Biochemist: A phenylalanine in a loop of bacterial ribosome-binding factor A marks the site for this nanobody.

The target sequence is: MKRQRLDKIDRLIQRELARIVREDLKDPRLGFVTITRVETTADLNYAKVHVGCIGDRHQAKQSLLALESAKRFLRGELGEAVDLRHTPELQFVEDRSAEKAIAVTHLIDEVVKERPGE

The starting nanobody, numbered sequentially along its chain, is: EVQLVESGGGLVQAGGFLRLSCELRGSTLGNKPMAWFRQAPGKEREFVAGMSYRAAYTEFVKGRFTISRDNAKSTVYLQMSSLKPEDTAIYFCARDDGHVGFVGPEYYDYWGRGTQVTVSS

Co-folded model of the target and the binder:
């Protein structure tokens, strides 16, 4: 499958999964989160879901445990929400770069702006 | 209609204190996500703190700000201490009627008009 089509699928999964998590999970282990990126395999068998978690390491671990314990439910809801020939299995991984991504992007922009003529 | 009304902003010296209030009208707080965002001039809104089942704070305010709520008054508070000039921004209260708080501002359906916080050096 071409990269451009996979990118559209990744964005679709990200949007629909965020909605399903927000609306349907009532697990108090979940703190404040964001889905930062989805990486779906070309055969649609697996989707790696990158999750930024607000809080200390204990709260982040609890959020990931809550998502992992719900992954079959979330996959079922995702299959009802998206029109794909196969709904991928979900793997939740922590993305520690949510605030670092802002800082890294900001650092890169500062370096570029400090080198006039580039 | 659901409405959020912020108050408590103002001008304060570095190291000072402020308490922001956000009154929810037309609904009850419950454990649904409430969040404070801030926006400095020329920058995007960024998550500061949130509360659903428990409080969460972005790293740059942890230890200085405390979020709390009073369900009887349908009000969420942000107690701000050790304020720095870089905390200068418009502070917005936001609410999502879902069950899990998300960090991005795009996930919140209800917003207040904001309250200005200015921290002078």
């Amino acid at each position: 499958m071409k990269r451009q089509r996979l990118d559209k699928i990744d964005r679709l999964i990200q949007r629909e999964l965020a909605r399903i998590v927000r609306e349907d999970l009532k697990d108090p282990r979940l703190g404040f989160v964001t889905i930062t990126r989805v990486e779906t395999t070309a055969d649609l068998n697996y989707a790696k879901v990158h999750v930024g978690c607000i809080g200390d390491r204990h709260q982040a671990k609890q959020s990931l445990l809550a998502l992992e314990s719900a992954k079959r439910f979330l996959r079922g809801e995702l299959g009802e929400a998206v029109d794909l020939r196969h709904t991928p299995e979900l793997q939740f991984v922590e993305d520690r770069s949510a605030e670092k991504a802002i800082a890294v992007t900001h650092l890169i922009d500062e370096v570029v702006k400090e080198r006039p003529g580039e | 209609e659901v409405q959020l009304v912020e108050s408590g902003g103002g001008l304060v010296q570095a190291g000072g204190f402020l308490r922001l209030s956000c009154e929810l009208r037309g609904s009850t707080l419950g454990n649904k996500p409430m969040a404070w965002f801030r926006q400095a001039p020329g920058k995007e809104r960024e998550f500061v703190a949130g509360m659903s089942y428990r409080a969460a704070y972005t790293e740059f305010v942890k230890g200085r700000f405390t979020i709390s709520r009073d369900n009887a008054k349908s009000t969420v508070y942000l107690q701000m201490s050790s304020l720095k000039p870089e905390d200068t921004a418009i502070y917005f209260c936001a609410r999502d009627d879902g069950h899990v708080g998300f960090v991005g501002p795009e996930y919140y359906d209800y917003w207040g008009r904001g309250t200005q916080v200015t921290v002078s050096s």

How do they meet?

Structural biologist: Every structure and binding effect here is computed, not measured. That phenylalanine, target Phe32, lies against binder Pro33, Phe47, Ala56 and Val103. The binder's CDR3 loop pairs its backbone with target Arg22 and Val33, while CDR2 reaches target Pro28 and Glu99.

Biochemist: What happens with threonine 58 to alanine in CDR2 and phenylalanine 102 to tryptophan in CDR3?

Structural biologist: Predicted binding is greatly reduced. Binder Thr58 originally hydrogen-bonds to target Glu99, and Phe102 nestles among target Ala18, Val21, Arg22 and Val33 through Ile35. Tryptophan may be too large there, but this candidate has no reliable pose to inspect.

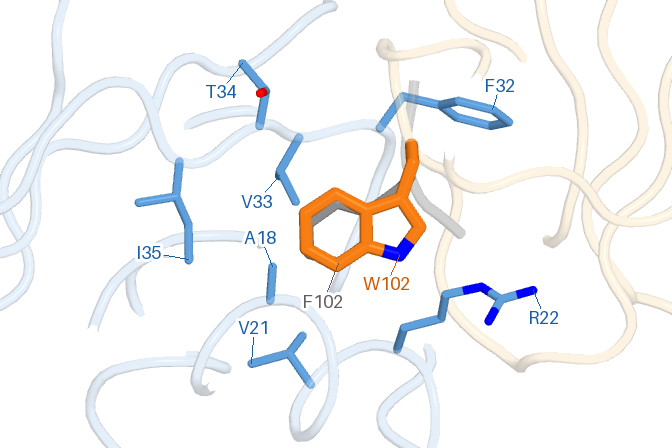
Phenylalanine 102 to tryptophan, with the old side chain gray, the new one orange, and target residues including Ala18, Val21 and Val33 blue. Each close-up shows one of several predicted models, with close polar atoms joined by dashes; the text follows the consensus of the predictions, so the two can differ.

Biochemist: And phenylalanine 102 to leucine, with alanine 35 to valine in CDR1?

Structural biologist: That candidate is predicted to bind more weakly. Binder Val35 meets target Phe32 more fully, but Leu102 gives up target Val21, Thr34 and Ile35. The binder shifts, and its Val100 loses a backbone hydrogen bond to target Arg22. Leucine probably underfills the ring's space.

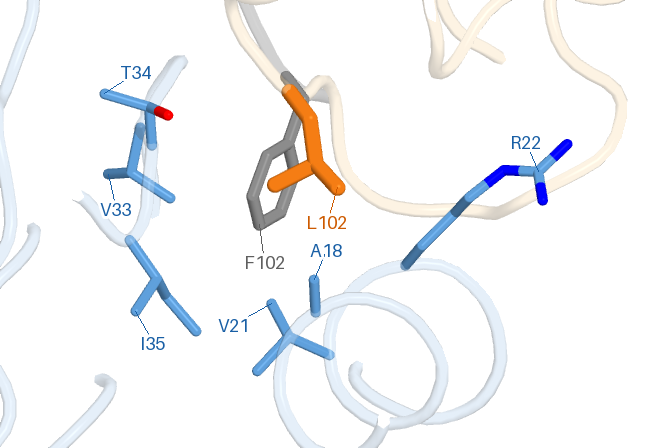
Phenylalanine 102 to leucine beside target Ala18, Val21, Arg22 and Val33.

Biochemist: What about methionine 51 to tryptophan in CDR2 and valine 100 to alanine in CDR3?

Structural biologist: The pair is predicted to improve binding and becomes the current lead. Binder Ala100 keeps target Val21 and the backbone bond to Arg22 while releasing Leu25 and Leu30. Either residue at 51 only grazes target Phe32. The pose moves, perhaps settling better around the smaller alanine, though the contacts don't explain the gain.

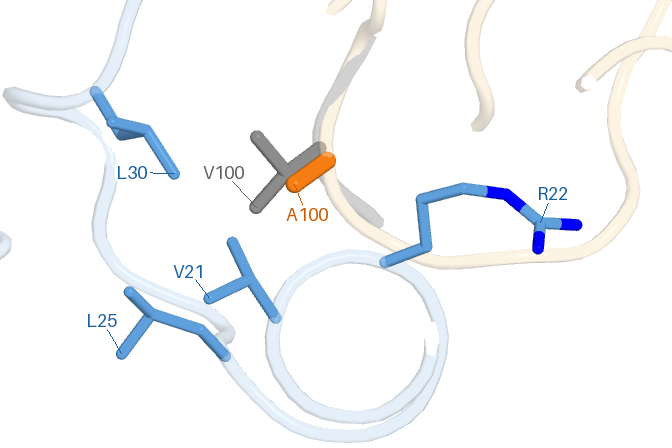
Valine 100 to alanine near target Val21, Leu25 and Leu30, with the old binder laid onto the new pose.

Biochemist: How does tryptophan 51 to tyrosine fare with histidine 99 to isoleucine in CDR3?

Structural biologist: It is disfavored by the calculation. Binder Tyr51 remains marginal to target Phe32. Ile99 keeps histidine's contacts with target Arg22 and Lys26 and adds Glu23, Asp24 and Leu25. That largely charged stretch may offer a hydrophobic side chain little reward, but either replacement could be responsible.

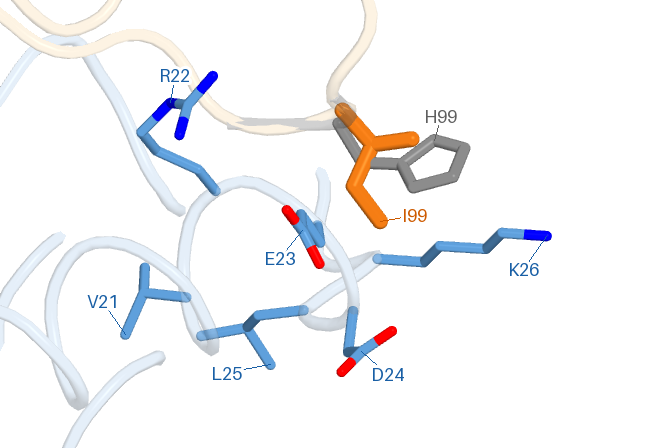
Histidine 99 to isoleucine along target Val21 through Lys26, with the old binder laid onto the new pose.

Biochemist: Within CDR3, what of aspartate 96 to serine and tyrosine 107 to histidine?

Structural biologist: Predicted binding is improved, and both join the current lead. Binder Ser96 surrenders a salt bridge to target Arg22. His107 lacks tyrosine's contact with target Ala18 but stays against Arg22, hydrogen-bonding through its side chain instead of its backbone. Binder Ala100 also comes against that arginine, so the new arrangement may compensate for the lost charge pair.

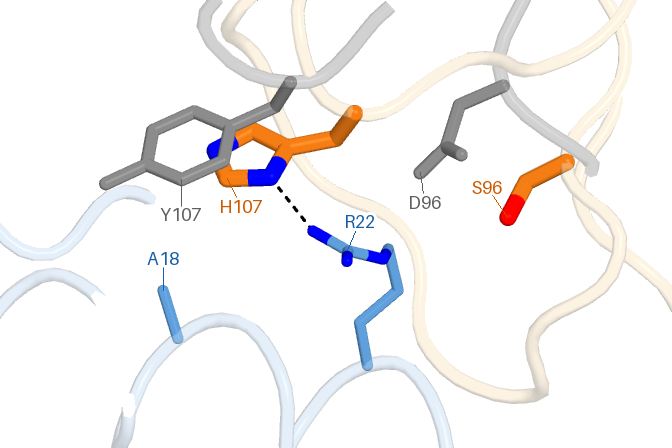
Tyrosine 107 to histidine and aspartate 96 to serine, with target Ala18 and Arg22.

Biochemist: Within CDR2, what of serine 52 to glutamine and threonine 58 to valine?

Structural biologist: This candidate is predicted to bind more tightly and takes over as the current lead. Binder Gln52 rests on target Phe32 as serine does. Thr58 by now has no stable partner, and Val58 only brushes target Ile54. Farther off, binder Asp109 gains a salt bridge to target Arg22, His107 switches to bonding that arginine through its backbone, and Phe102 leaves target Thr34. The benefit may therefore be indirect.

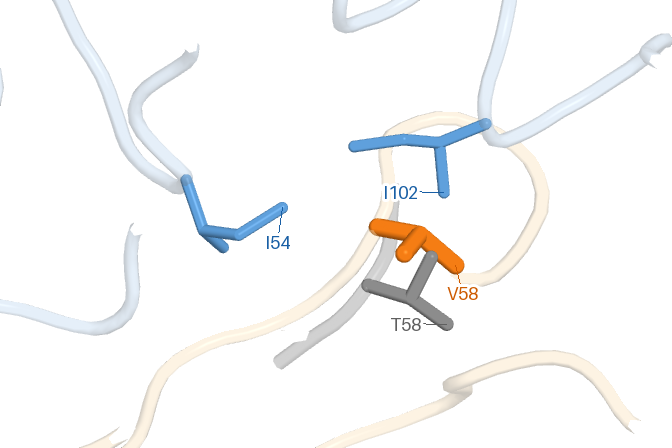
Threonine 58 to valine near target Ile54 and Ile102.

Biochemist: Suppose arginine 54 to glutamine in CDR2 accompanies alanine 100 to valine?

Structural biologist: Together they are predicted to impair binding. Binder Val100 regains target Leu25 and Leu30, but Gln54 loses arginine's hydrogen bond to the backbone of target Pro28. Binder Ala56 also leaves target Phe32, and binder Glu86 approaches the like-charged target Glu110. These costs may outweigh the added packing.

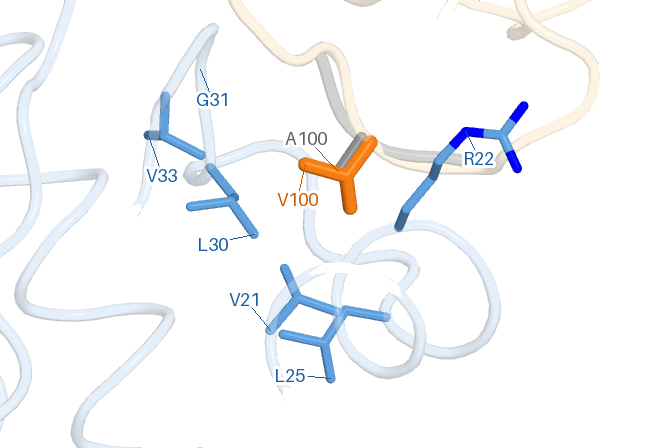
Alanine 100 to valine among target Val21, Arg22, Leu25 and Leu30.

Biochemist: And arginine 54 to tyrosine with glycine 101 to methionine in CDR3?

Structural biologist: They are computed to be highly unfavorable, with no dependable pose. In the current lead, binder Arg54 bonds to target Pro28, and Gly101 pairs backbone to backbone with target Val33. Such a close approach may leave little room for a side chain.

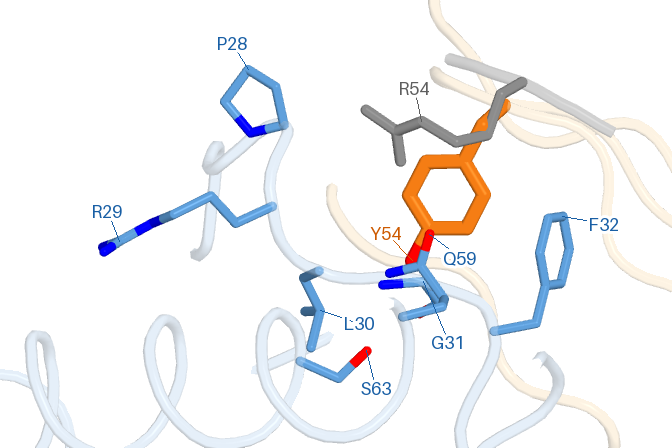
Arginine 54 to tyrosine near target Pro28 and Gln59, with the variant laid onto the earlier pose.

Biochemist: What do glycine 98 to isoleucine and glycine 101 to tryptophan do in CDR3?

Structural biologist: Predicted binding is sharply reduced, and no trustworthy pose emerges. Binder Gly98 only skims target Arg22, whereas Gly101 bonds to target Val33. Glycine permits backbone shapes that other residues resist, so both crowding and loop strain are plausible.

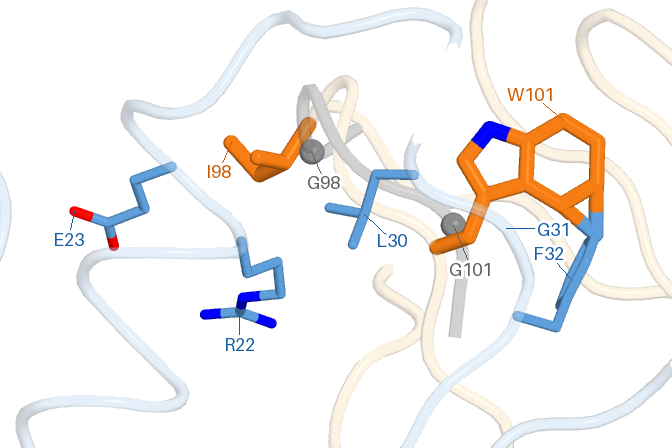
Glycine 101 to tryptophan and glycine 98 to isoleucine, with target Arg22, Glu23, Gly31 and Phe32.

Biochemist: How about tryptophan 51 to methionine with histidine 99 to leucine?

Structural biologist: Predicted binding is essentially unchanged, so the current lead stays. Binder Leu99 keeps the backbone bond to target Arg22 and spreads along Glu23 through Lys26, while Met51 hardly reaches target Phe32. In the shifted pose, binder Ala55 bonds to target Gln59 and Ala56 leaves Phe32. Neither tryptophan nor histidine seems essential, although opposing effects could cancel.

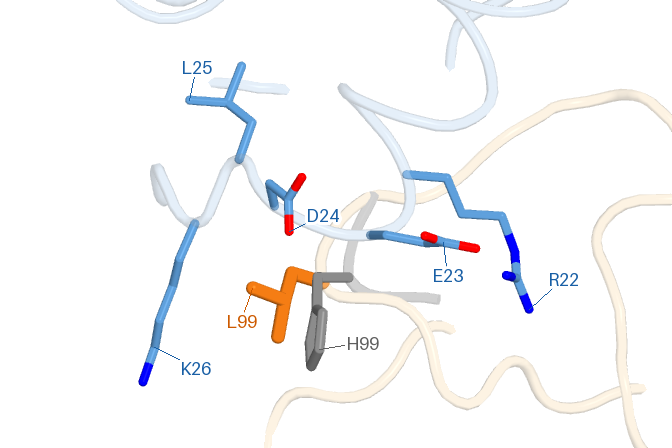
Histidine 99 to leucine along target Arg22 through Lys26.

Biochemist: What follows from arginine 54 to proline and serine 96 to isoleucine?

Structural biologist: This candidate is predicted to bind far more weakly. Binder Ile96 gains packing against target Arg22, but Pro54 cannot donate a hydrogen bond to target Pro28. The pose shifts, separating binder Tyr53 from Pro28 and costing Val103 its packing against target Val33. Proline may also distort CDR2.

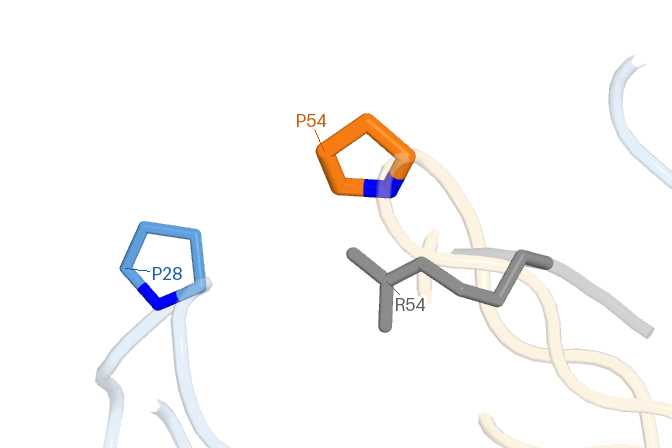
Arginine 54 to proline beside target Pro28, with the old binder laid onto the new pose.

Biochemist: And serine 96 to glutamate with glycine 98 to leucine?

Structural biologist: The calculation disfavors them. Binder Glu96 forms a salt bridge with target Arg22, and Leu98 lies against Arg22 and Glu23. However, that arginine loses its salt bridge to binder Asp109 and its backbone bond to Ala100. The new contacts appear to displace existing ones.

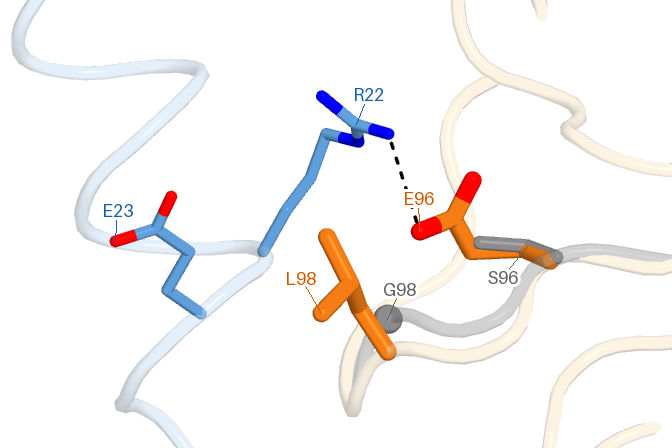
Glycine 98 to leucine and serine 96 to glutamate beside target Arg22 and Glu23.

Biochemist: What about glycine 98 to lysine and valine 103 to glutamine, also in CDR3?

Structural biologist: They are predicted to impair binding severely. Binder Lys98 puts a positive charge beside target Arg22. Gln103 keeps the backbone pairing with target Val33 and adds hydrogen bonds to target Phe32, Thr34 and Gly52, but loses target Ile102. Charge repulsion and the cost of burying a polar amide could each contribute.

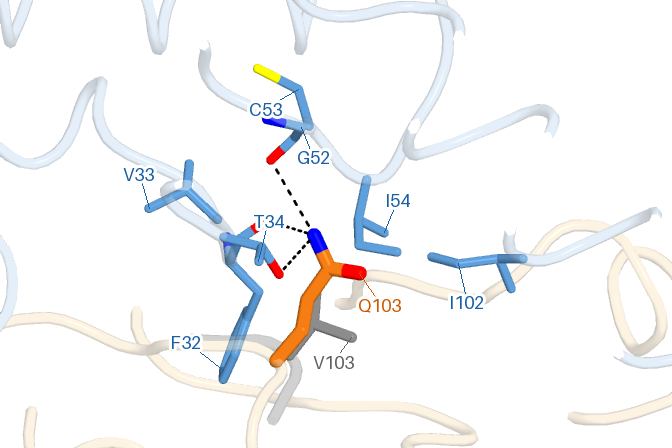
Valine 103 to glutamine among target Phe32, Val33, Thr34, Gly52 and Ile54.

Biochemist: How does glutamate 59 to tyrosine in CDR2 do alongside glycine 101 to lysine?

Structural biologist: It is strongly disfavored by the calculation. Binder Tyr59 removes a negative charge near target Glu99 but finds no lasting partner. Lys101 retains the bond to target Val33 and adds contacts with Leu30, Gly31 and Phe32, yet the binder moves and its Gln52 comes off Phe32. Accommodating lysine may disturb the wider fit.

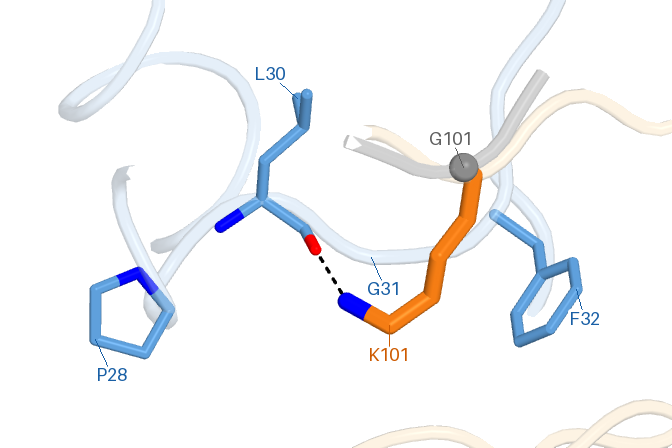
Glycine 101 to lysine near target Leu30, Gly31 and Phe32.

Biochemist: And arginine 54 to methionine with glycine 101 to leucine?

Structural biologist: Predicted binding is much reduced, and the pose is too uncertain to read. Methionine cannot reproduce arginine's side-chain hydrogen bond to target Pro28, and leucine may crowd the backbone pairing at target Val33.

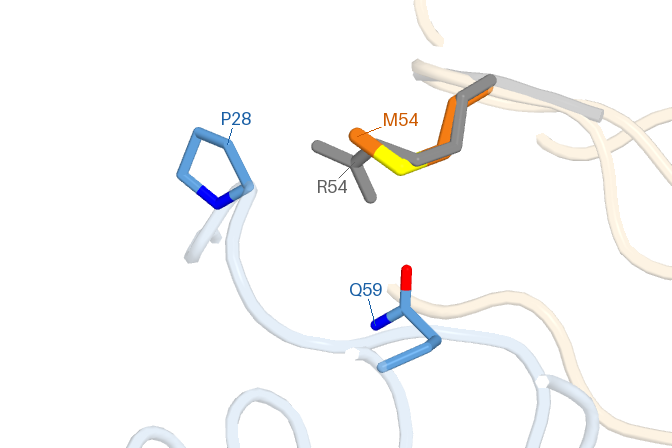
Arginine 54 to methionine near target Pro28 and Gln59, with the variant laid onto the earlier pose.

Biochemist: What happens with glycine 101 to aspartate and phenylalanine 102 to isoleucine?

Structural biologist: The pair is computed to be very unfavorable. In a shifted pose, binder Asp101 keeps its backbone bond but presses against target Gly31 and Phe32, which offer no countercharge. Ile102 holds target Val21 and Arg22 while losing Ala18 and Val33, suggesting a poorer fit than the ring's.

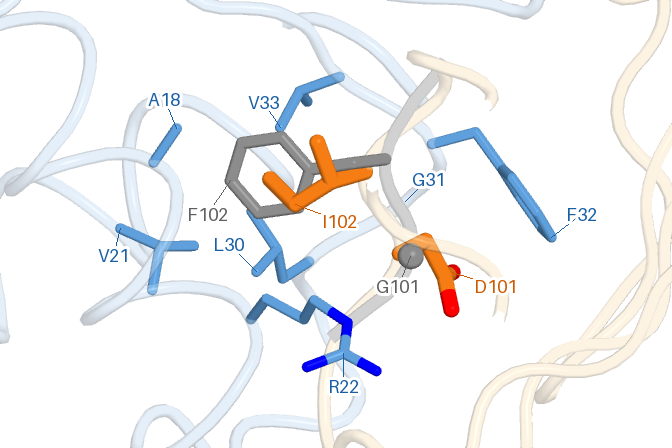
Phenylalanine 102 to isoleucine and glycine 101 to aspartate, with target Ala18, Val21, Arg22 and Gly31 through Val33.

Biochemist: Which design comes out best overall?

Structural biologist: The current lead, which is predicted to bind far more tightly than the start and has a confidently modelled interface. It carries methionine 51 to tryptophan, serine 52 to glutamine, threonine 58 to valine, aspartate 96 to serine, valine 100 to alanine and tyrosine 107 to histidine.

Its sequence is: EVQLVESGGGLVQAGGFLRLSCELRGSTLGNKPMAWFRQAPGKEREFVAGWQYRAAYVEFVKGRFTISRDNAKSTVYLQMSSLKPEDTAIYFCARSDGHAGFVGPEHYDYWGRGTQVTVSS

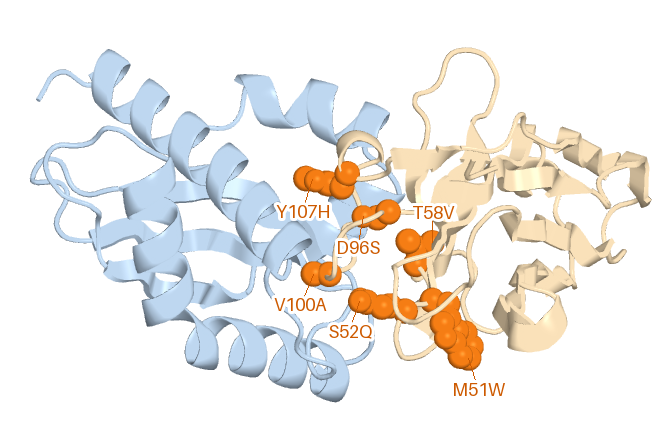
The whole final complex, with the target pale blue, the binder pale orange and side chains that differ from the start as orange spheres.

Biochemist: So what does this target want from a binder?

Structural biologist: The predictions favor a CDR3 whose backbone pairs with target Arg22 and Val33, with small alanine at 100, glycine at 101, phenylalanine at 102 and compact, hydrophobic valine at 103. Around target Arg22, they favor binder His107 and Asp109 with a small serine at 96. Binder Pro33, Phe47, Gln52 and Ala56 cover target Phe32, while Arg54 donates a hydrogen bond to target Pro28.

They disfavor candidates that put side chains at binder positions 98 or 101, resize Phe102, remove Arg54, or combine a polar 103 with positive charge beside target Arg22. Because the replacements come in pairs, these individual preferences are inferences. Overall, the predictions favor preserving the close backbone fit over adding contacts with larger side chains.